# Recognition of a PepSY domain by a nanobody

A protein surface that mixes hydrocarbon with charge poses an awkward problem: a partner must cover the nonpolar groups while accommodating the ions beside them. The site studied here, on a PepSY domain-containing protein from Alphaproteobacteria, set valines and a leucine among lysines and an aspartate.

Target sequence: MKTPLIIATLIATFAPAAAFATDDCPSVPRDQWLSVAAITAKAEKLGYKVRKVEVDDGCLEAYATDKAGKRVEIYFHPGTGNVVKVKADD

Starting nanobody sequence: QVQLVESGGGLVQAGGSLRLSCAASGITFRLAILAWYRQDPGKQRALVARIELFGSTEYDDSVKGRFTISRDNAKNTVHLQMNSLKPEDTAVYYCNAFLLANERDYWGQGTQVTVSS

In silico complex, binder last:
């Protein structure tokens, strides 16, 4: 009697990673960080008036004002300069 | 995949009202600046109304006091309440989302608004 060999192919399906906005910045080596001047320029290109930029919990945080005069805190990924979060500055 | 789907357009008599809705999917809606644009045949799209992340608004002068833009972050929707409509408001209206995270604009397919005299 010949036993049929059943080859079970495990298909690992990788779902495409959905783009998420998060509160957290990844741990980025300090030598890969963008400068305060670069973050200021990016925020101004987006239409914000920047008052200051600080480091906060691994992000570069810009204290800024939107076009309507509302104060906001814009969190940038320090390596890429992408916006990861915006908070109202009440 | 990003989708913006407009609804609520149609034919209305002058002085009437319409409410446009735009449902967004595939974007981080709370990081989007949302807008309604209009397009007349042979012209570029023109801003009608914009709403910022925290609800600050901007309107074209021709619609101030008649149109109201609003957003619902829980439902991922933006609306345009169009009151006291005039024949001059006749156009195709487009939903727009500008995503801060990638600095890209996204557009809906447009919805026709026709105001008869």
């Amino acid at each position: 009697m010949k036993t049929p060999l059943i080859i079970a192919t495990l298909i690992a399906t990788f779902a495409p990673a959905a783009a998420f906005a998060t509160d957290d910045c990844p741990s980025v080596p300090r030598d890969q960080w963008l400068s305060v001047a670069a973050i200021t320029a990016k925020a101004e290109k987006l239409g914000y008036k920047v008052r200051k930029v600080e480091v906060d919990d691994g992000c570069l945080e810009a204290y800024a004002t939107d076009k309507a005069g509302k104060r906001v805190e814009i969190y940038f990924h320090p390596g890429t300069g992408n916006v990861v979060k915006v908070k109202a500055d009440d | 995949q990003v989708q913006l789907v407009e609804s609520g357009g149609g034919l209305v008599q002058a002085g009437g009202s319409l409410r446009l809705s735009c449902a967004a999917s595939g974007i981080t809606f709370r990081l989007a600046i949302l807008a309604w644009y209009r397009q007349d045949p042979g012209k570029q799209r023109a801003l009608v109304a914009r709403i910022e992340l925290f609800g600050s608004t901007e309107y074209d002068d021709s619609v101030k006091g008649r149109f109201t833009i609003s957003r619902d972050n829980a439902k991922n929707t933006v609306h345009l309440q169009m009151n006291s409509l005039k024949p001059e408001d006749t156009a195709v209206y487009y939903c727009n989302a500008f995503l801060l995270a990638n600095e890209r604009d996204y557009w809906g397919q447009g919805t026709q608004v026709t105001v008869s005299s």

All structures and binding effects described here, however plausible, were computed and not measured. Residues were numbered sequentially along each chain, not by an antibody scheme. In each round a script mutated the incumbent, the best nanobody so far, and the variant was compared with it.

## CDR3 and the target's Val83 loop

Round 1 introduced p.Leu100Pro in CDR3, where the leucine had packed against the target's Val83. For this variant, predicted affinity fell sharply. No reliable pose emerged, perhaps because proline both shortened the nonpolar reach and constrained the backbone.

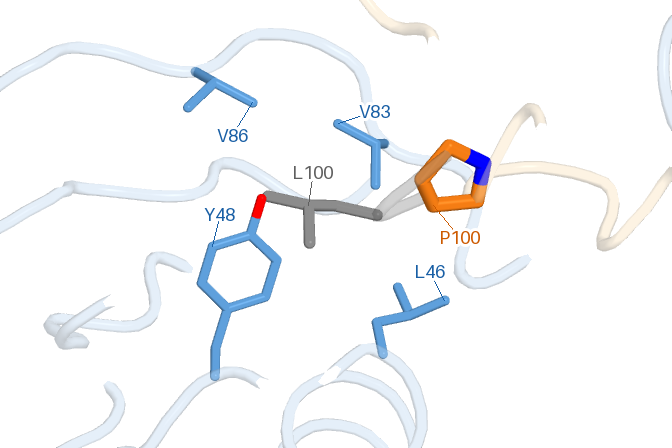
Binder mutation p.Leu100Pro near target Leu46, Tyr48, Val83 and Val86, with the old side chain gray, the new one orange and target residues blue. Here and below, any dashes link polar atoms that lie close in one sampled model; the text counts only contacts that most of the models share.

Round 2 combined p.Leu31Ile in CDR1 with p.Leu100Tyr. The leucines had rested on the target's Lys85 and Val86, and on its Val83, respectively. Owing to the pair, the modelled complex weakened greatly. Its arrangement became uncertain, and either altered shape could have been responsible.

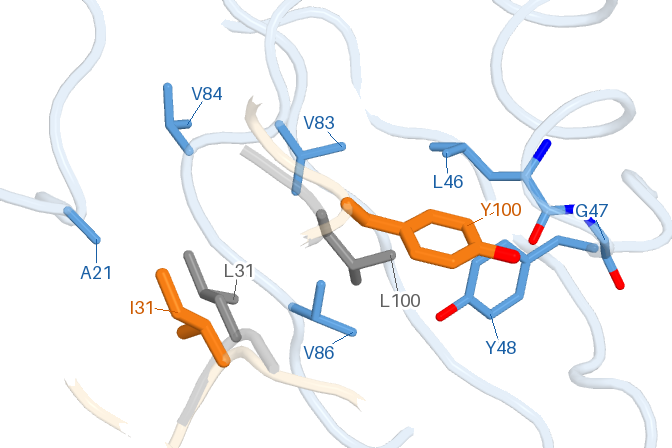
Binder p.Leu100Tyr and p.Leu31Ile, laid onto the earlier pose, near target Leu46, Tyr48, Val83 and Val86.

Round 3 paired p.Ser56Met in CDR2 with p.Leu100Gly. The serine had grazed the target's Asp66, Ala68 and Lys70, while the leucine covered its Val83. Per the run, the pair appeared to compromise predicted binding severely. No dependable pose remained; glycine offered no side chain for packing, though methionine might also have interfered.

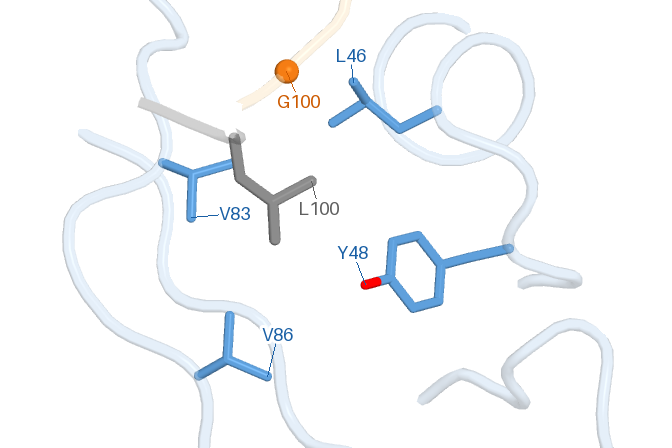
Binder p.Leu100Gly, laid onto the earlier pose, near target Leu46, Tyr48, Val83 and Val86.

Round 4 tested p.Ala101Gln, at a CDR3 residue that brushed the target's Asn82 and Val83. Predicted affinity stayed about level, and the starting design remained the incumbent. Glutamine made the same faint contacts, suggesting a peripheral position with room to spare.

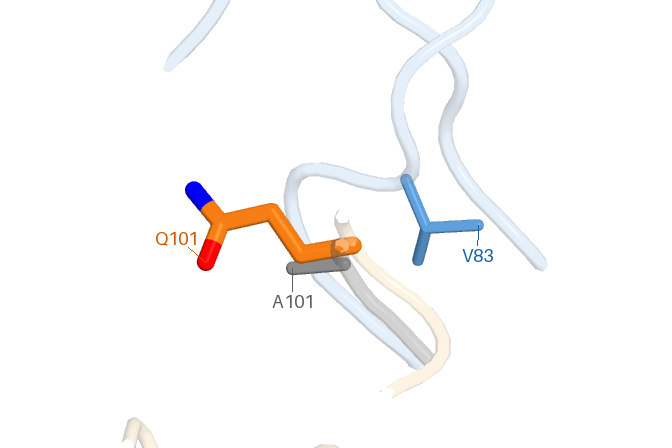
Binder p.Ala101Gln beside target Val83.

## CDR2 and the target's strands

Round 5 made p.Glu52Gly, removing a CDR2 carboxylate that lay near the target's similarly charged Asp66. With this mutation, the modelled complex weakened greatly. No trustworthy pose was found, so any relief of repulsion was probably outweighed by the loss of a side chain that supported the loop.

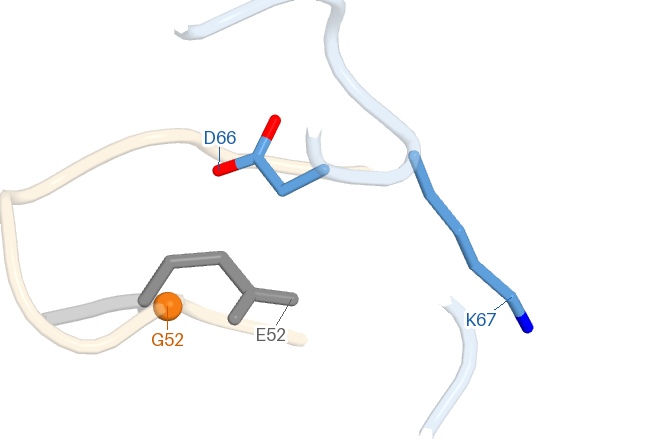
Binder p.Glu52Gly near target Asp66 and Lys67.

Round 6 joined p.Leu53Ile to p.Phe54Tyr. The leucine had lain on the target's Val86, and the ring had spanned its Lys70, Val72, Val86, Lys87 and Ala88. The pair appeared to compromise predicted binding badly. The nanobody could not be placed with confidence; a hydroxyl on a largely nonpolar patch was one possible cause, inseparable from the altered branching next door.

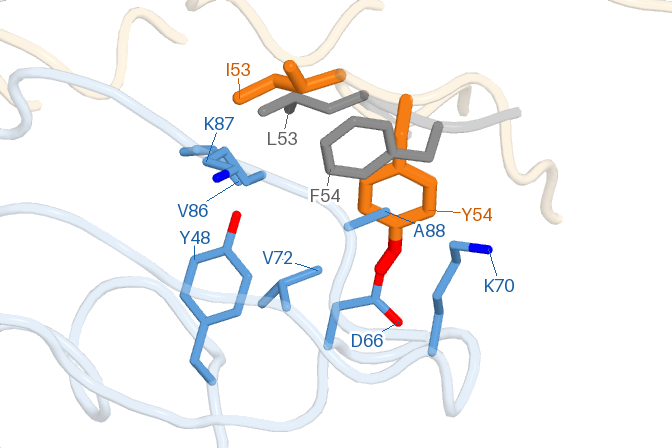
Binder p.Phe54Tyr and p.Leu53Ile near target Lys70, Val72, Val86, Lys87 and Ala88.

Round 7 brought p.Arg30Gln in CDR1 together with p.Phe54Val. The arginine had hydrogen-bonded to the backbone of the target's Ala21, and the phenylalanine had covered the strand patch around its Val72 and Val86. For this variant, predicted affinity rose greatly, and it became the incumbent.

Gln30 made no lasting contact, while Val54 kept the target's Val72, Val86, Lys87 and Ala88 but released Lys70. The binder's Ser56 now packed on that lysine and hydrogen-bonded to the target's Asp66, against which the binder's Glu52 also settled. Its Leu31 lost its packing on the target's Lys85 and Val86. A smaller residue 54 may have let CDR2 sit closer, although neither mutation was tested alone.

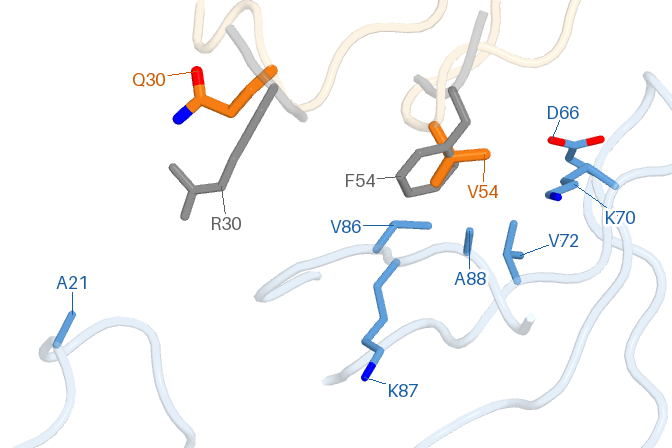
Binder p.Phe54Val and p.Arg30Gln with target Ala21, Asp66, Lys70, Val72 and Val86.

## The rim at the target's Tyr48 and Lys67

Round 8 tried p.Glu58Trp, where the CDR2 glutamate had skimmed the target's Lys67 and Ala68. Owing to this mutation, the modelled complex weakened markedly. Tryptophan found no stable contact, and the binder's Arg50 no longer lay near the target's Lys67. The acid may have helped offset those neighbouring positive charges.

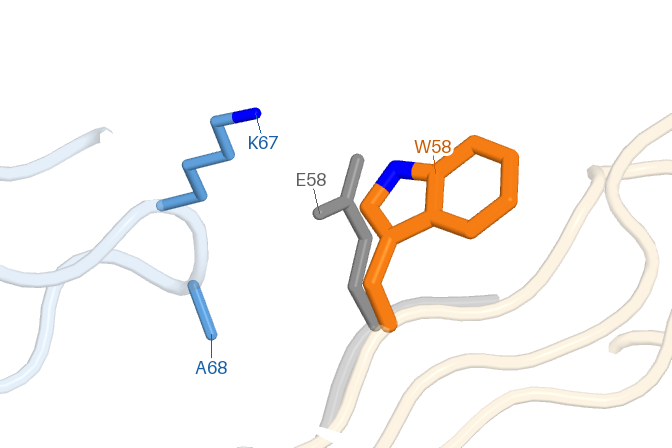
Binder p.Glu58Trp near target Lys67 and Ala68.

Round 9 made p.Ile33Ser, at a CDR1 residue lightly touching the target's Leu46 and Tyr48. Per the run, it appeared to compromise predicted binding. Serine kept no regular contact, while the binder's Arg50 packed against the target's Lys67. Isoleucine had possibly filled space or braced neighbouring side chains.

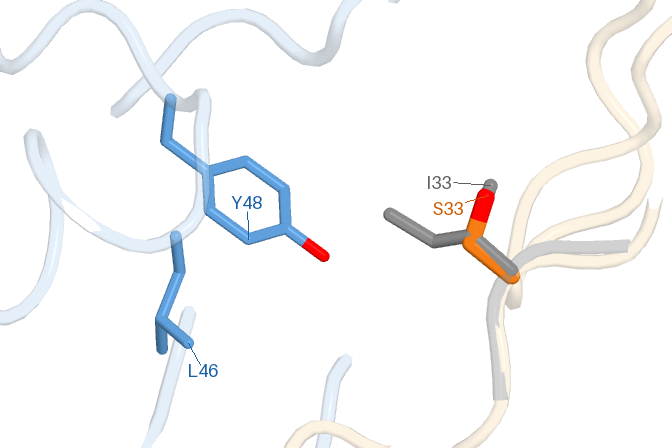
Binder p.Ile33Ser near target Leu46 and Tyr48.

Round 10 coupled p.Glu58Leu, at the residue skirting the target's Lys67 and Ala68, with p.Phe98Met in CDR3, where the ring had lain on the target's helical Leu46. Predicted affinity fell. Leu58 packed on the target's Ala68, Met98 stayed on its Leu46, and the binder's Arg50 met its Lys67. The new packing apparently did not repay the loss of the acid, the ring or both.

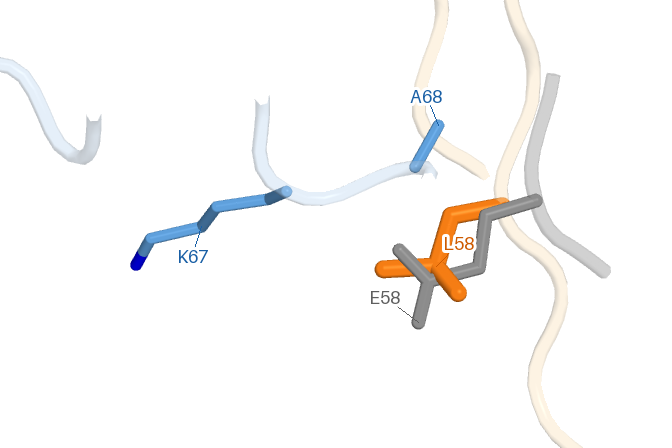
Binder p.Glu58Leu beside target Lys67 and Ala68.

## Along the strand at the target's Val86

Round 11 introduced p.Leu53Val, shortening a CDR2 residue that rested on the target's Val86. As a result the modelled complex strengthened, and the variant became the incumbent. Valine preserved that contact, and the binder's Leu31 gained packing on the target's Val83. Smaller size probably allowed a closer fit, since the similarly branched but larger isoleucine had not helped in its pair.

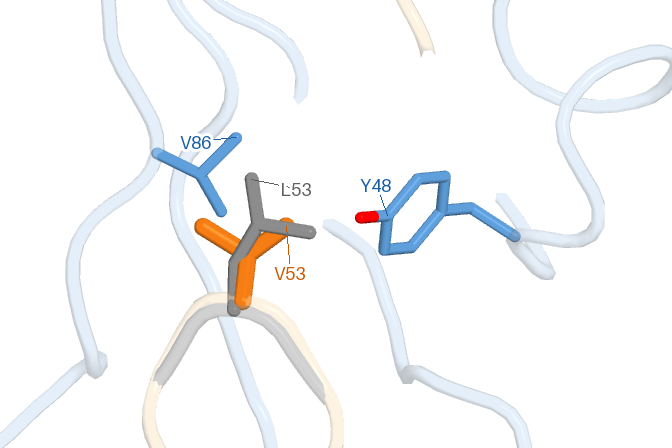
Binder p.Leu53Val near target Tyr48 and Val86.

Round 12 applied p.Leu31Val to the CDR1 leucine, by then seated on the target's Val83 and Lys85. The mutation appeared to compromise predicted binding severely. Valine merely grazed target residues Val83 to Val86, probably for want of reach. The binder's Leu100 traded the target's Leu46 for Tyr48, and its Glu103 stopped packing on the target's Lys45.

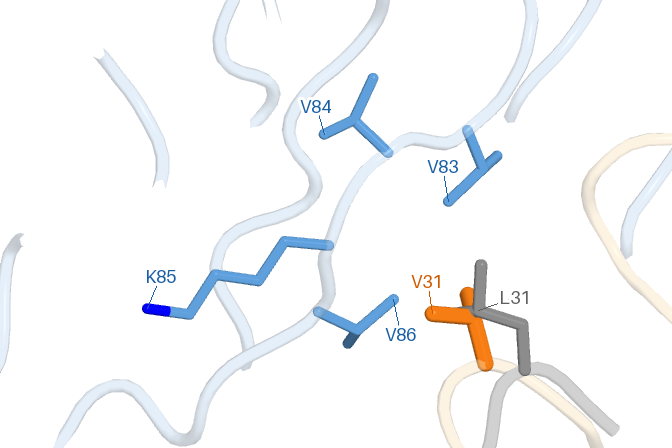
Binder p.Leu31Val beside target Val83, Val84, Lys85 and Val86.

Round 13 tested p.Ser56Ala, where the serine had hydrogen-bonded to the target's Asp66 and packed on its Lys70. For this variant, predicted affinity dropped. Alanine retained the packing but could not form the bond, the likeliest cause. New contacts from the binder's Glu58 and Leu100 to the target's Ala68 and Tyr48 did not compensate.

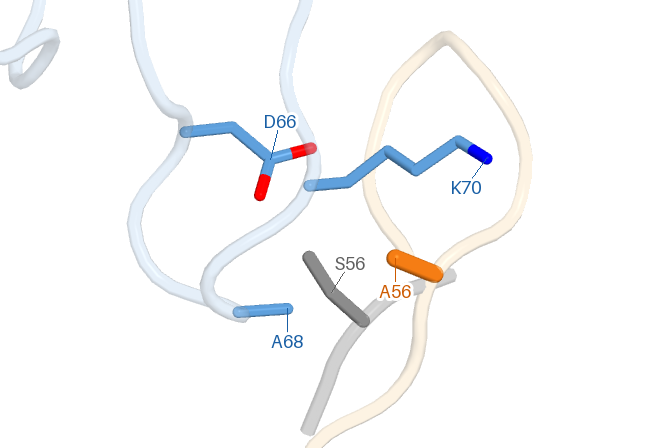
Binder p.Ser56Ala near target Asp66, Ala68 and Lys70.

Round 14 combined p.Leu31Gln, at the contact with the target's Val83 and Lys85, and p.Glu58Gln, at the fringe of its Lys67. Owing to the pair, the modelled complex weakened. Gln31 kept Lys85 and hydrogen-bonded to the target's Val86 backbone but no longer packed on Val83, while Gln58 stayed marginal. The binder's Glu103 also parted from the target's Lys45. Lost nonpolar cover or lost charge could have accounted for the decline.

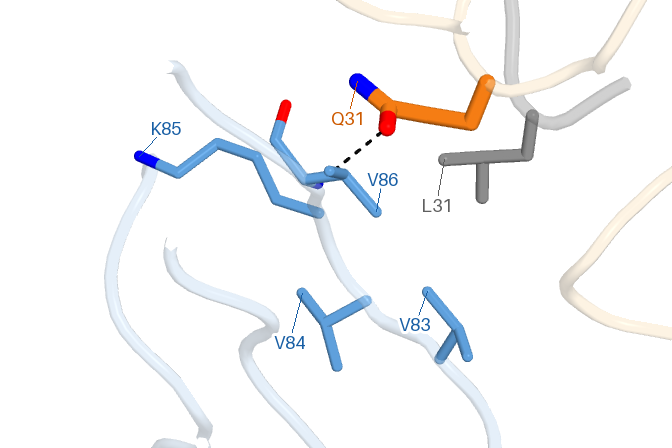
Binder p.Leu31Gln beside target Val83, Val84, Lys85 and Val86.

Round 15 paired p.Val54Thr with p.Leu100Tyr. The valine had covered the target's Val72, Val86, Lys87 and Ala88, and the leucine its Leu46 and Val83. Per the run, the pair appeared to compromise predicted binding heavily. No credible pose survived. Both mutations brought hydroxyls to nonpolar contacts, and their effects could not be separated.

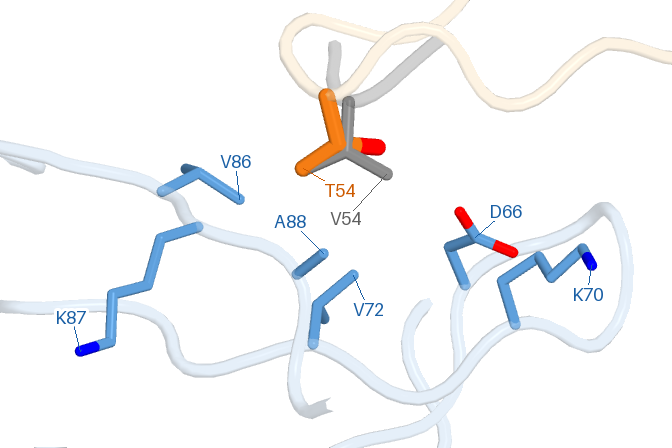
Binder p.Val54Thr near target Val72, Val86, Lys87 and Ala88.

Round 16 examined p.Leu31Ile alone, again replacing the leucine on the target's Val83 and Lys85. Predicted affinity fell. Isoleucine only brushed that stretch, although the binder's Leu100 gained the target's Tyr48. As with valine, branching next to the backbone seemed a poor substitute for leucine's more distant fork.

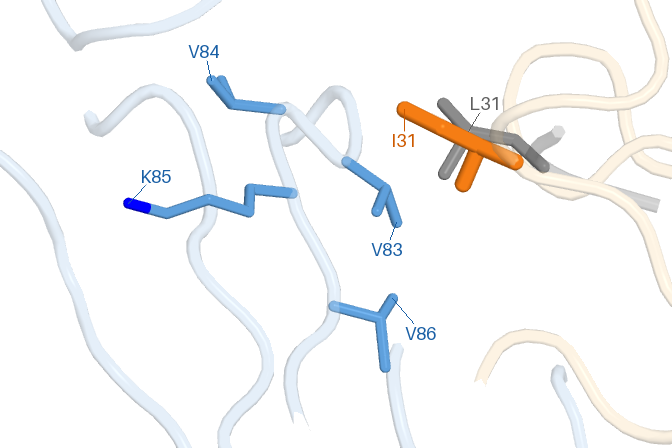
Binder p.Leu31Ile beside target Val83, Val84, Lys85 and Val86.

## The target's helix and charged edges

Round 17 joined p.Ile33Val, at the light contact with the target's Leu46 and Tyr48, to p.Phe98Trp, at the ring on its Leu46. With both mutations, the modelled complex weakened. Val33 lost touch with the target. Trp98 held Leu46, but the binder's Leu100 lost it, and its Glu103 lost a salt bridge to the target's Lys42. Crowding by the larger ring or a gap at residue 33 was plausible.

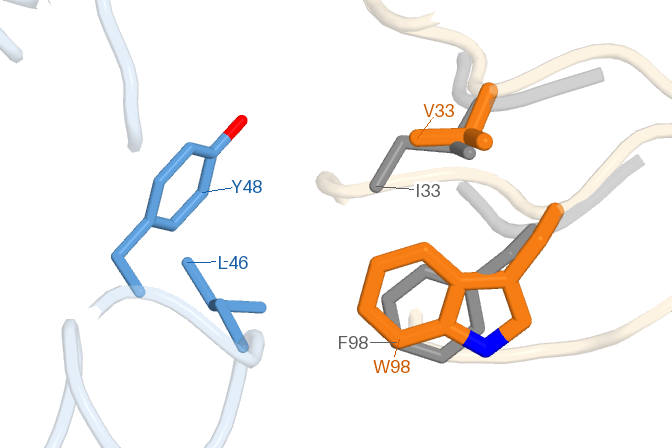
Binder p.Phe98Trp and p.Ile33Val near target Leu46 and Tyr48.

Round 18 made p.Glu103Ala, removing a CDR3 glutamate that formed salt bridges with the target's Lys42 and Lys45 and packed on its Lys45 and Leu46. The mutation appeared to boost predicted binding, and the variant became the incumbent. Alanine only grazed Lys45 and Leu46, so the contacts did not explain the gain. Exposed salt bridges often barely repay the cost of displacing water and immobilizing side chains.

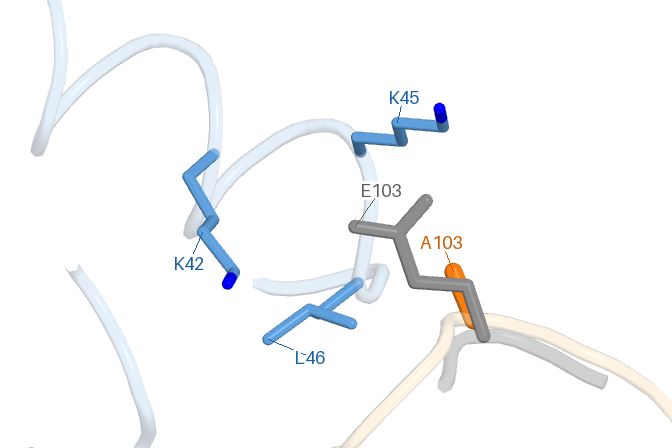
Binder p.Glu103Ala near target Lys42, Lys45 and Leu46.

Round 19 tested p.Glu52Ala, where the glutamate packed against the target's Asp66 despite their shared charge. For this variant, predicted affinity fell steeply. As with glycine, no reliable pose remained, suggesting that the longer side chain supplied packing or loop support worth more than the repulsion.

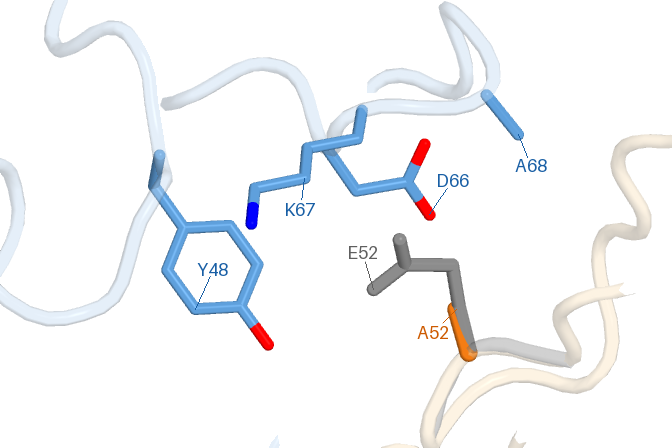
Binder p.Glu52Ala, laid onto the earlier pose, near target Tyr48, Asp66, Lys67 and Ala68.

## The assembled interface

The best design was the round 18 variant, carrying p.Arg30Gln, p.Leu53Val, p.Phe54Val and p.Glu103Ala. Its interface was modelled with confidence, and its predicted binding far exceeded that of the starting nanobody.

Final nanobody sequence: QVQLVESGGGLVQAGGSLRLSCAASGITFQLAILAWYRQDPGKQRALVARIEVVGSTEYDDSVKGRFTISRDNAKNTVHLQMNSLKPEDTAVYYCNAFLLANARDYWGQGTQVTVSS

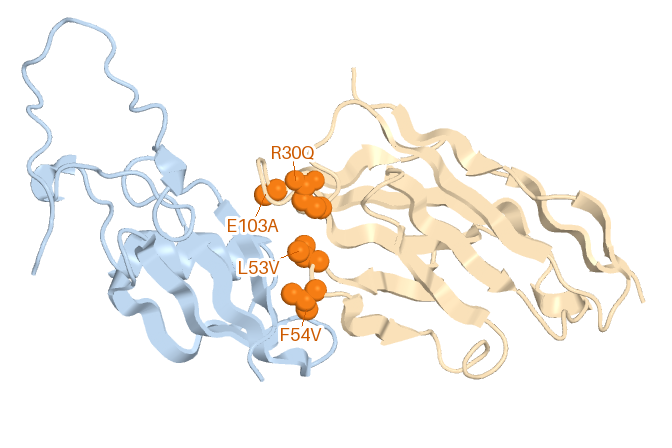
The final complex, with the target pale blue, the binder pale orange and side chains that differ from the start shown as orange spheres.

The predictions favored compact nonpolar side chains on the target's strands: binder Val53 on Val86, and binder Val54 across Val72, Val86, Lys87 and Ala88. They favored leucine's reach at binder position 31, against the target's Val83 and Lys85, and at position 100, against its Leu46 and Val83. The binder's Phe98 also covered Leu46, though its replacements were tested only in pairs. At the target's Asp66, the preferred partners were the hydrogen-bonding Ser56 and, despite its charge, Glu52.

The predictions disfavored shortening binder residues 33 and 52, valine or isoleucine at 31, proline at 100 and tryptophan at 58, where no variant improved on glutamate. Salt bridges to the target's Lys42 and Lys45 appeared dispensable, with a small alanine preferred at binder position 103.